Interviewer: The target is a glycosyltransferase from Bacteroides, possibly a single domain of it.

Target sequence: MIAPLLSIITVNYNNKSGLIRTLNSIKNQESVFFEHIIIDANSTDGSKDAILLYEKEITFPLYWVSEPDNGIYDGMNKGIKQAHGEYLFFLNSGDTLISNTILQEIAFRW

Starting antibody Fv, with heavy (HC) and light (LC) chains each numbered sequentially: VH: QVQLKQSGAELVRPGASVKLSCKASGYTFTNDYANWLKKRPGQGLEWIARIILRGGKAYYNENFKDKATLTAEKSSSNVYMQLSSLTSEDSAVYFCARAKPRDSSDENSNRAVWGTGTTVTVSS VL: DIVMTQSQKFMSTSGGDRVSITCKTSQNLGNIVAWFQQKPGQSPKLLIYSASTRNTGVSDRFTGSGSGTEFIFTISYAQSEDLADYFCHQRVTQTSTFGAGTKLELK

Here is the predicted structure of the unmutated complex.
């Protein structure tokens, strides 16, 4: 396959501090071909500016959108529709990866 | 079914540029990754670059970053690759391949569709 | 870049025999290796993914095995329509890479 192996989906609503922790844990991951998908529910707390800064810092594919939604499951469904990965991995605002190699370990099916 | 039509064969002079095209038909073209690959006789396929149609951002193999430029025209479902400063080493068959998003609920994990290839021949 | 090495450039068959092609990789890829078939003038066709899973519609004469750094693709009973190039592929990294291929020919 010539698309990302892994799609990471992040849903955020007015949780800028949690979002920043989540974004930092993702950008520190060791090389596995993944894409990141961020669905923001039209936050007003500076979350959009944090995503814009993140977009400038990363080298892996990112899709993000900010628009109103009907709750976390609506955001998750929007994320699924954008995903190309064989595996989907939900990592919402405030969630973090416990190590820099966890995505690689998931991809290799320890 | 989904088809990818690539532009016709090219015979070009050293030092020139060429622009190859790849068009999808029979398919909703919202969020694809479109890839370009190079195949020379007796050698393996080489991945050149990919582009996401929804945002137009391209990602390049380091070995091709000064050779290839990808663009997309979402309204016509076209993806283009320009090859610059052509040499005999650029003579090859070039394939486009597109990967569909998961939202199709398709159990078939082969979501890639391949074009038929475009032969580029650099003369002299 | 991850190097995908197929040591056999050519393989010959008289028909009906078992053909095996090895792909060695420069780093551990888990099971994330695919096998493609390409016939002259045609696009590549995915046969095997995740080392051993056949793609939809692929004959059970084609099998894959291995993990980590060594992967094997086998045709259990080679037929004339199997004359093609066969190559391994990885997409674990952003720069996906391919084996140089093994051409299956008539003896």
């Amino acid at each position: 396959m010539i698309a990302p192996l892994l799609s990471i989906i992040t849903v955020n609503y007015n949780n800028k501090s949690g979002l920043i922790r989540t974004l930092n844990s993702i950008k520190n991951q060791e090389s596995v071909f993944f894409e990141h998908i961020i669905i923001d529910a039209n936050s007003t707390d500076g979350s959009k500016d944090a995503i814009l800064l993140y977009e400038k810092e990363i080298t892996f594919p990112l899709y993000w959108v900010s628009e109103p939604d009907n709750g976390i499951y609506d955001g998750m469904n929007k994320g699924i529709k954008q995903a190309h990965g064989e595996y989907l991995f939900f990592l919402n605002s405030g969630d973090t990866l416990i190590s820099n190699t966890i995505l690689q370990e998931i991809a290799f099916r320890w | 079914q989904v088809q990818l039509k690539q532009s016709g064969a090219e015979l070009v002079r050293p030092g020139a540029s060429v622009k190859l095209s790849c068009k999808a038909s029979g398919y909703t073209f919202t969020n694809d990754y479109a890839n370009w690959l190079k195949k020379r006789p007796g050698q393996g396929l080489e991945w050149i670059a990919r582009i996401i149609l929804r945002g137009g951002k391209a990602y390049y193999n380091e070995n091709f970053k000064d050779k290839a430029t990808l663009t997309a025209e979402k309204s016509s479902s076209n993806v283009y690759m320009q090859l610059s400063s052509l040499t005999s080493e650029d003579s090859a068959v070039y394939f486009c391949a597109r990967a569909k998003p998961r939202d199709s609920s398709d159990e078939n994990s082969n979501r890639a569709v391949w074009g038929t290839g475009t032969t580029v021949t650099v003369s002299s | 870049d991850i190097v995908m090495t197929q040591s056999q450039k050519f393989m010959s068959t008289s028909g009906g025999d078992r053909v095996s092609i090895t792909c060695k990789t420069s780093q551990n890829l888990g099971n994330i290796v695919a096998w493609f078939q390409q016939k002259p003038g045609q696009s590549p066709k995915l046969l095997i993914y995740s080392a051993s899973t056949r793609n939809t519609g692929v004959s059970d004469r084609f099998t894959g095995s291995g993990s980590g750094t060594e992967f094997i693709f086998t045709i259990s009973y080679a037929q004339s329509e199997d004359l093609a190039d066969y190559f391994c592929h990885q997409r674990v990294t952003q720069t996906s890479t391919f084996g140089a291929g093994t051409k299956l020919e008539l003896k």

Designer: All structures and effects on binding here come from computation, not measurement.

Interviewer: The first trial is HC A97I, in CDR-H3, where the alanine rests against target I2. What happens?

Designer: The design ranks about the same, so the starting sequence remains our template. Isoleucine also contacts target I2, and its extra bulk finds no new partner.

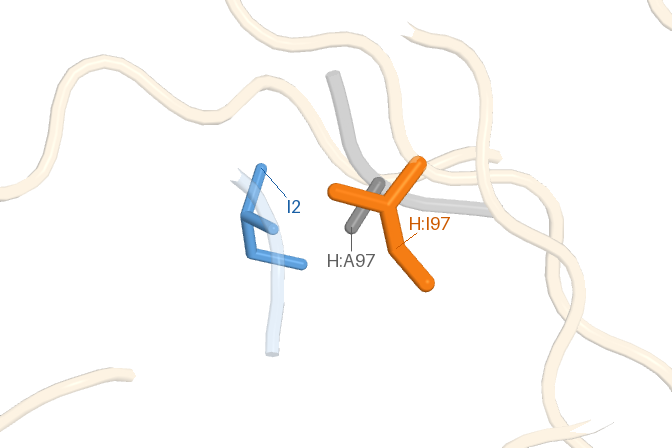
HC A97I beside target I2, with the old side chain in gray, the new one in orange and the target in blue. The close-ups each come from a single predicted structure, whose polar contacts are dashed; some don't hold up in repeat predictions, and the text doesn't count them.

Interviewer: HC R102, also in CDR-H3, pairs backbones with target A83, lies against target A83 and L88, and hydrogen-bonds to the target backbone at G85 and E86. What about R102K?

Designer: The calculation has no real preference, and arginine stays. Lysine keeps the backbone pairing and the bond to target E86 but loses the rest, which suggests that what it retains is enough.

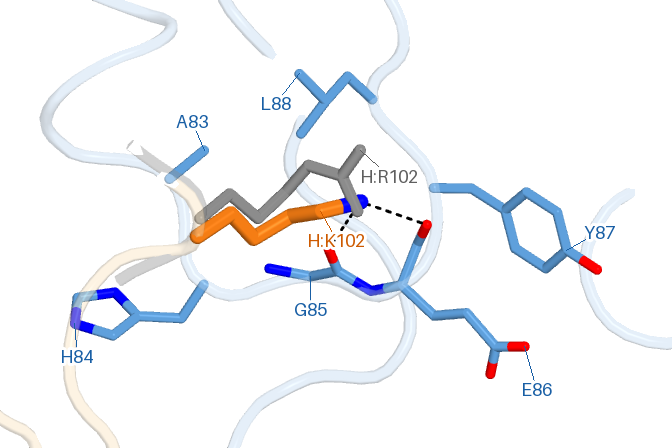
HC R102K with target residues A83 through L88.

Interviewer: In CDR-H2, HC I52 only grazes target P61. How does I52D fare?

Designer: It is expected to be a stronger binder and becomes the template. The aspartate merely brushes target L62 and Y63, but its neighbors change. HC R54 gains a salt bridge to target E35 and a hydrogen bond to the target Q82 backbone, and HC Y59 bonds to the target L62 backbone. HC N31 loses its bond to target Q82. The benefit is probably indirect, with aspartate helping to position the surrounding polar groups.

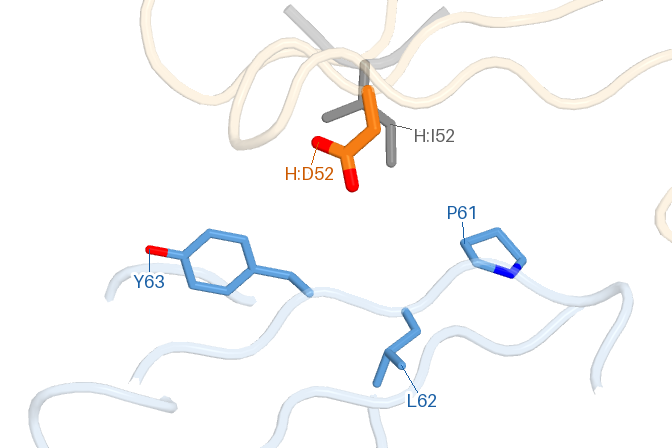
HC I52D near target P61, L62 and Y63.

Interviewer: The next trial combines HC N31R in CDR-H1 with HC A99V in CDR-H3. The asparagine's backbone hydrogen-bonds to target H84, and the alanine touches target A3.

Designer: The pair is favored by the calculation, and both enter the template. Arginine keeps the bond to target H84, lies along target Q82 and reaches the backbone of target K81. Valine covers target I2 as well as A3. A long hydrogen-bond donor may suit that helix end, and a larger nonpolar group the N-terminus, but their contributions cannot be separated.

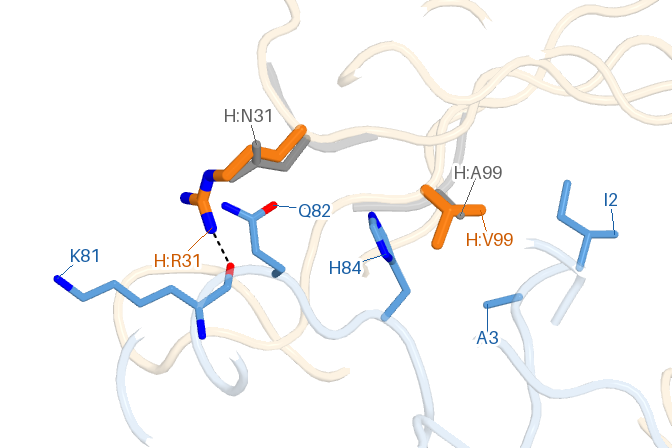
HC N31R and HC A99V with target I2, A3, K81, Q82 and H84.

Interviewer: In CDR-L1, LC G30 hardly reaches target F108. What does G30D do?

Designer: The ranking is essentially unchanged, so glycine stays. Aspartate settles against target F108, while LC I32 loses contact with target A107. That may simply trade one small contact for another.

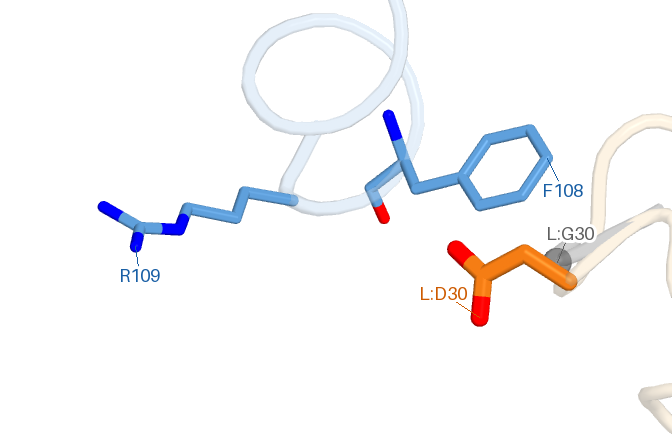
LC G30D beside target F108 and R109.

Interviewer: LC H89, in CDR-L3, sits against target M1. And H89V?

Designer: It comes out level with the template, which keeps histidine. Valine has no lasting target contact, but LC S96 now touches target M1 and HC R50 bonds to its backbone. Meanwhile HC R54 loses its salt bridge, and LC R91 loses its contacts with target P4 and L5. The gains may offset the losses.

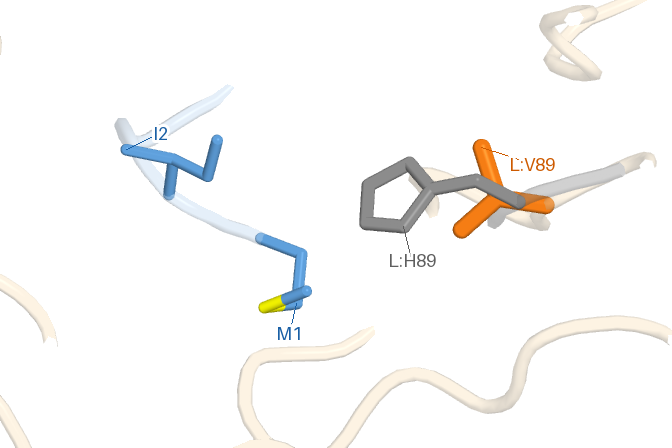
LC H89V near target M1 and I2.

Interviewer: In the same loop, LC T93 just skims target F33. What comes of T93S?

Designer: Predicted binding is much the same, and the template stands. Serine is equally marginal, so the missing methyl group probably did little. LC R91 loses its hydrogen bond to the target P4 backbone without evident cost.

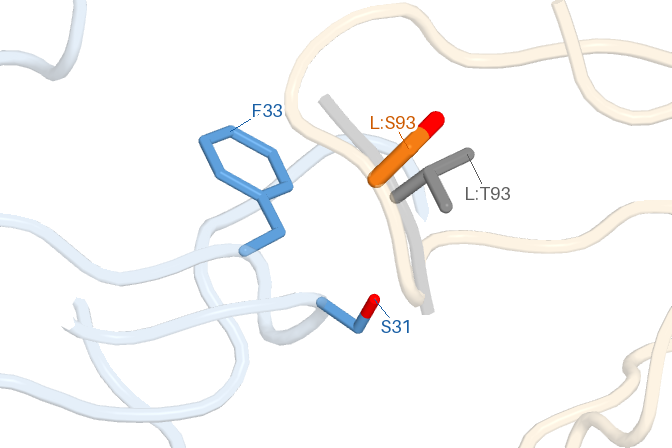
LC T93S near target S31 and F33.

Interviewer: HC Y59, in CDR-H2, lies on target F60 and P61 and hydrogen-bonds to the target L62 backbone. How does Y59K compare?

Designer: It ranks about the same and is not adopted. Lysine gives up those interactions and only brushes target T59, and LC R91 again loses its bond to target P4. The contacts do not explain why this is tolerated.

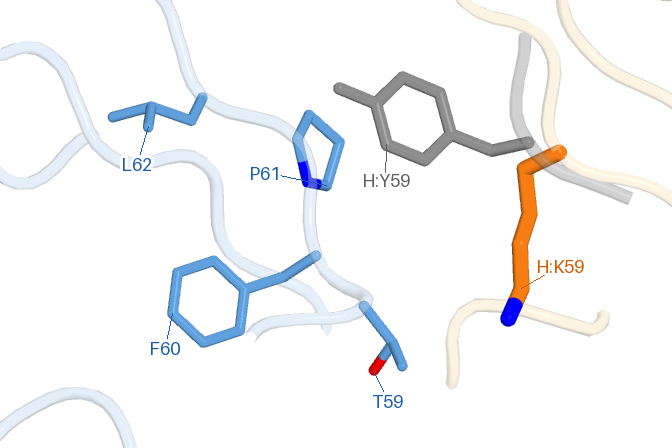
HC Y59K with target T59, F60, P61 and L62.

Interviewer: Back at LC T93, with its faint contact to target F33, what about T93E?

Designer: The calculation is indifferent, so threonine remains. Glutamate also scarcely meets target F33. With both a smaller and a charged residue accepted, this side chain seems to lie outside the working interface.

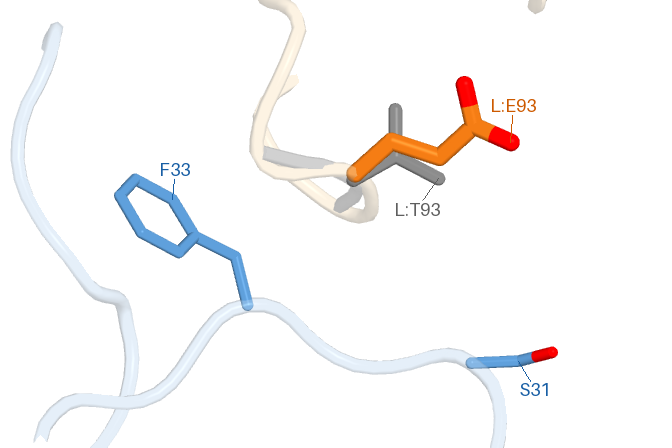
LC T93E near target S31 and F33.

Interviewer: Another trial tries HC Y59V, replacing the tyrosine that contacts target F60, P61 and L62.

Designer: That is expected to be a weaker binder, and tyrosine stays. Valine makes no stable target contact, and LC R91 slips off target L5. Valine may be too short, although lost contacts cannot be the whole reason, since lysine loses the tyrosine's contacts too.

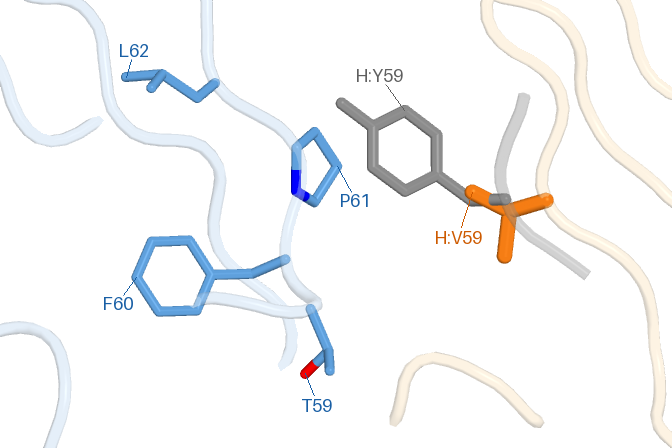
HC Y59V with target T59, F60, P61 and L62.

Interviewer: LC S96, in CDR-L3, is in slight contact with target I2. What does S96L give?

Designer: It ranks better and joins the template. Leucine nestles against both target I2 and F33, and LC Q94 picks up target F60, though LC I32 loses target A107. Leucine likely fills a hydrophobic space that the small, polar serine leaves open.

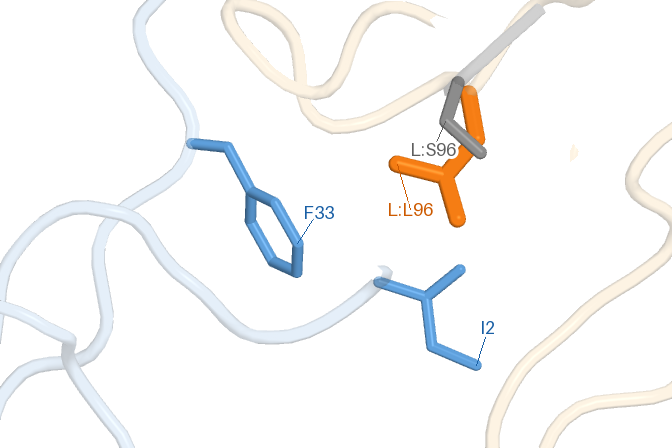
LC S96L with target I2 and F33.

Interviewer: HC Y33, in CDR-H1, contacts target P4, E35, P61 and H84, and hydrogen-bonds to that glutamate. What about Y33F?

Designer: There is no appreciable change in rank, and the template keeps tyrosine. Phenylalanine touches the same residues without the hydrogen bond, so the hydroxyl appears dispensable. Nearby, HC R54 trades a bond to target Q82 for contact with target H84, and LC I32 regains target A107.

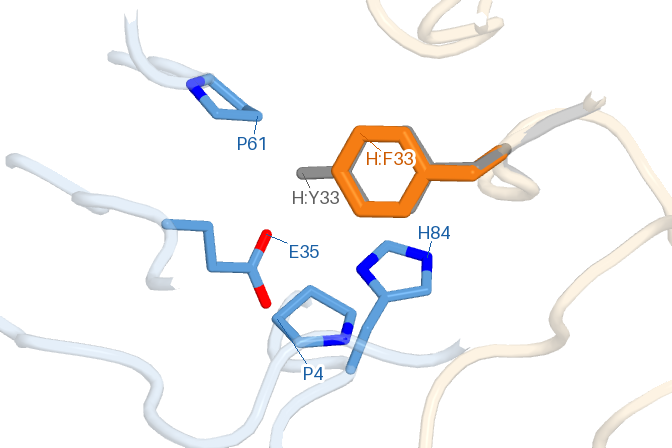
HC Y33F among target P4, E35, P61 and H84.

Interviewer: What happens with HC Y59D, at the tyrosine lying over target F60 and P61 and bonded to target L62?

Designer: The calculation disfavors it, so it is dropped. Aspartate only grazes target T59, F60 and P61. Both short side chains tried here do worse, while the long lysine holds level. Length may matter, though the contacts do not show how.

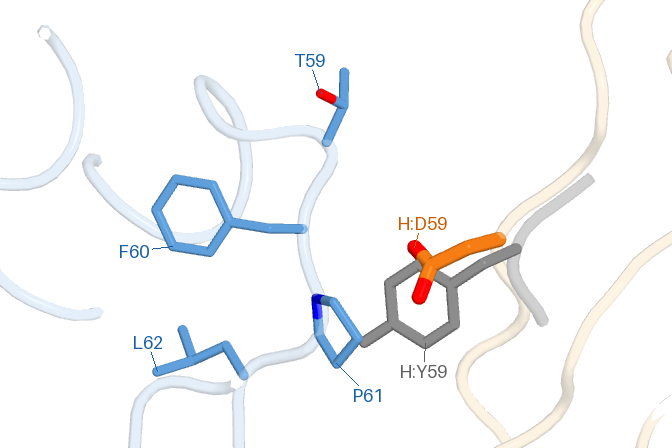
HC Y59D with target T59, F60, P61 and L62.

Interviewer: Now HC Y33L comes with LC I32A. The tyrosine contacts target P4, E35, P61 and H84, and the CDR-L1 isoleucine rests on target L5 and F108.

Designer: Together they rank worse, and neither is kept. Leucine holds target P4 and H84 but loses E35 and P61, while alanine hardly reaches target L5. HC R54 and Y59 lose hydrogen bonds to target Q82 and L62, respectively. New contacts, HC R54 and V99 with target H84 and HC Y59 with target T59, apparently do not compensate. Thinner packing is a plausible cause, but either replacement or both could be responsible.

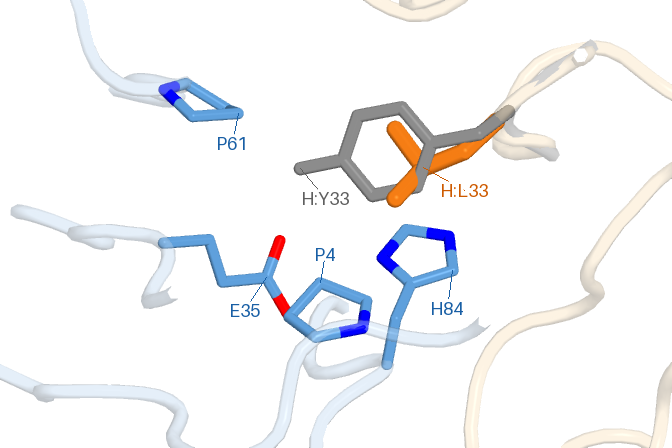
HC Y33L among target P4, E35, P61 and H84.

Interviewer: HC K100, in CDR-H3, has only a glancing contact with target H84. And K100N?

Designer: Expected binding stays about where it is, and lysine remains. Asparagine is just as peripheral, suggesting that neither length nor charge counts for much here.

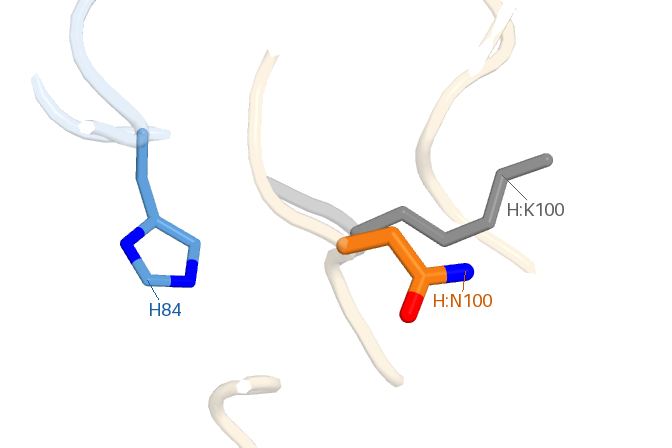
HC K100N near target H84.

Interviewer: In CDR-L2, LC S50 scarcely meets target E86. How does S50Y do?

Designer: It is neither favored nor disfavored, so the template is unchanged. The ring lies against target E86, but LC L46 loses contact with target M1, and the two effects may cancel.

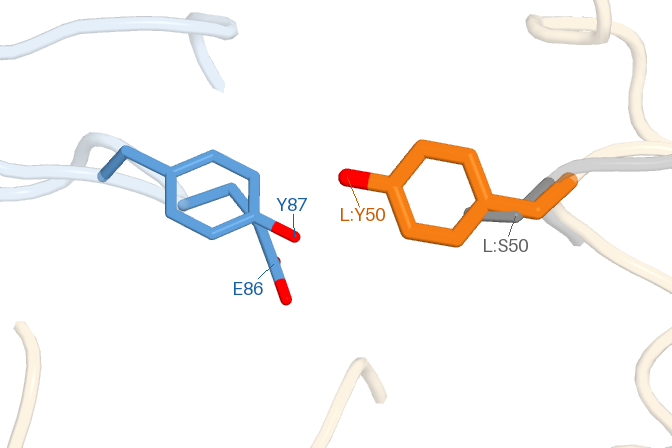
LC S50Y beside target E86 and Y87.

Interviewer: Which design is best overall?

Designer: The template carrying HC N31R, I52D and A99V with LC S96L. It ranks far better than the start, and its interface is predicted with confidence.

Its sequence is: VH: QVQLKQSGAELVRPGASVKLSCKASGYTFTRDYANWLKKRPGQGLEWIARIDLRGGKAYYNENFKDKATLTAEKSSSNVYMQLSSLTSEDSAVYFCARVKPRDSSDENSNRAVWGTGTTVTVSS VL: DIVMTQSQKFMSTSGGDRVSITCKTSQNLGNIVAWFQQKPGQSPKLLIYSASTRNTGVSDRFTGSGSGTEFIFTISYAQSEDLADYFCHQRVTQTLTFGAGTKLELK

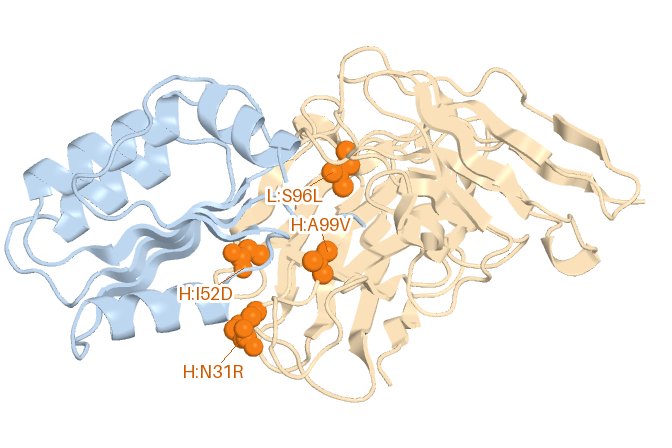
The final complex, with the target in pale blue, the binder in pale orange and side chains that differ from the start as orange spheres.

Interviewer: What does this target want from a binder?

Designer: The predictions favor nonpolar side chains around target I2, A3 and F33. Leucine at LC 96 is the clearest case, and valine at HC 99 fits the pattern, although it is only tested alongside HC R31. Extra bulk at HC 97 adds nothing. LC R91 also holds the target's N-terminal stretch and forms a salt bridge with target E86, but is never varied.

Around target E35 and K81 through E86, the favored design uses long hydrogen-bond donors: arginine at HC 31, 54 and 102, with lysine also acceptable at 102. Aspartate is preferred to isoleucine at HC 52, probably for its effect on its neighbors. Tyrosine or phenylalanine serves at HC 33, and tyrosine or lysine at HC 59.

The calculation argues against the short valine or aspartate at HC 59, and against shrinking HC Y33 and LC I32 together. The replacements tried at the margins, LC 30, 50 and 93 and HC 100, leave predicted binding about the same.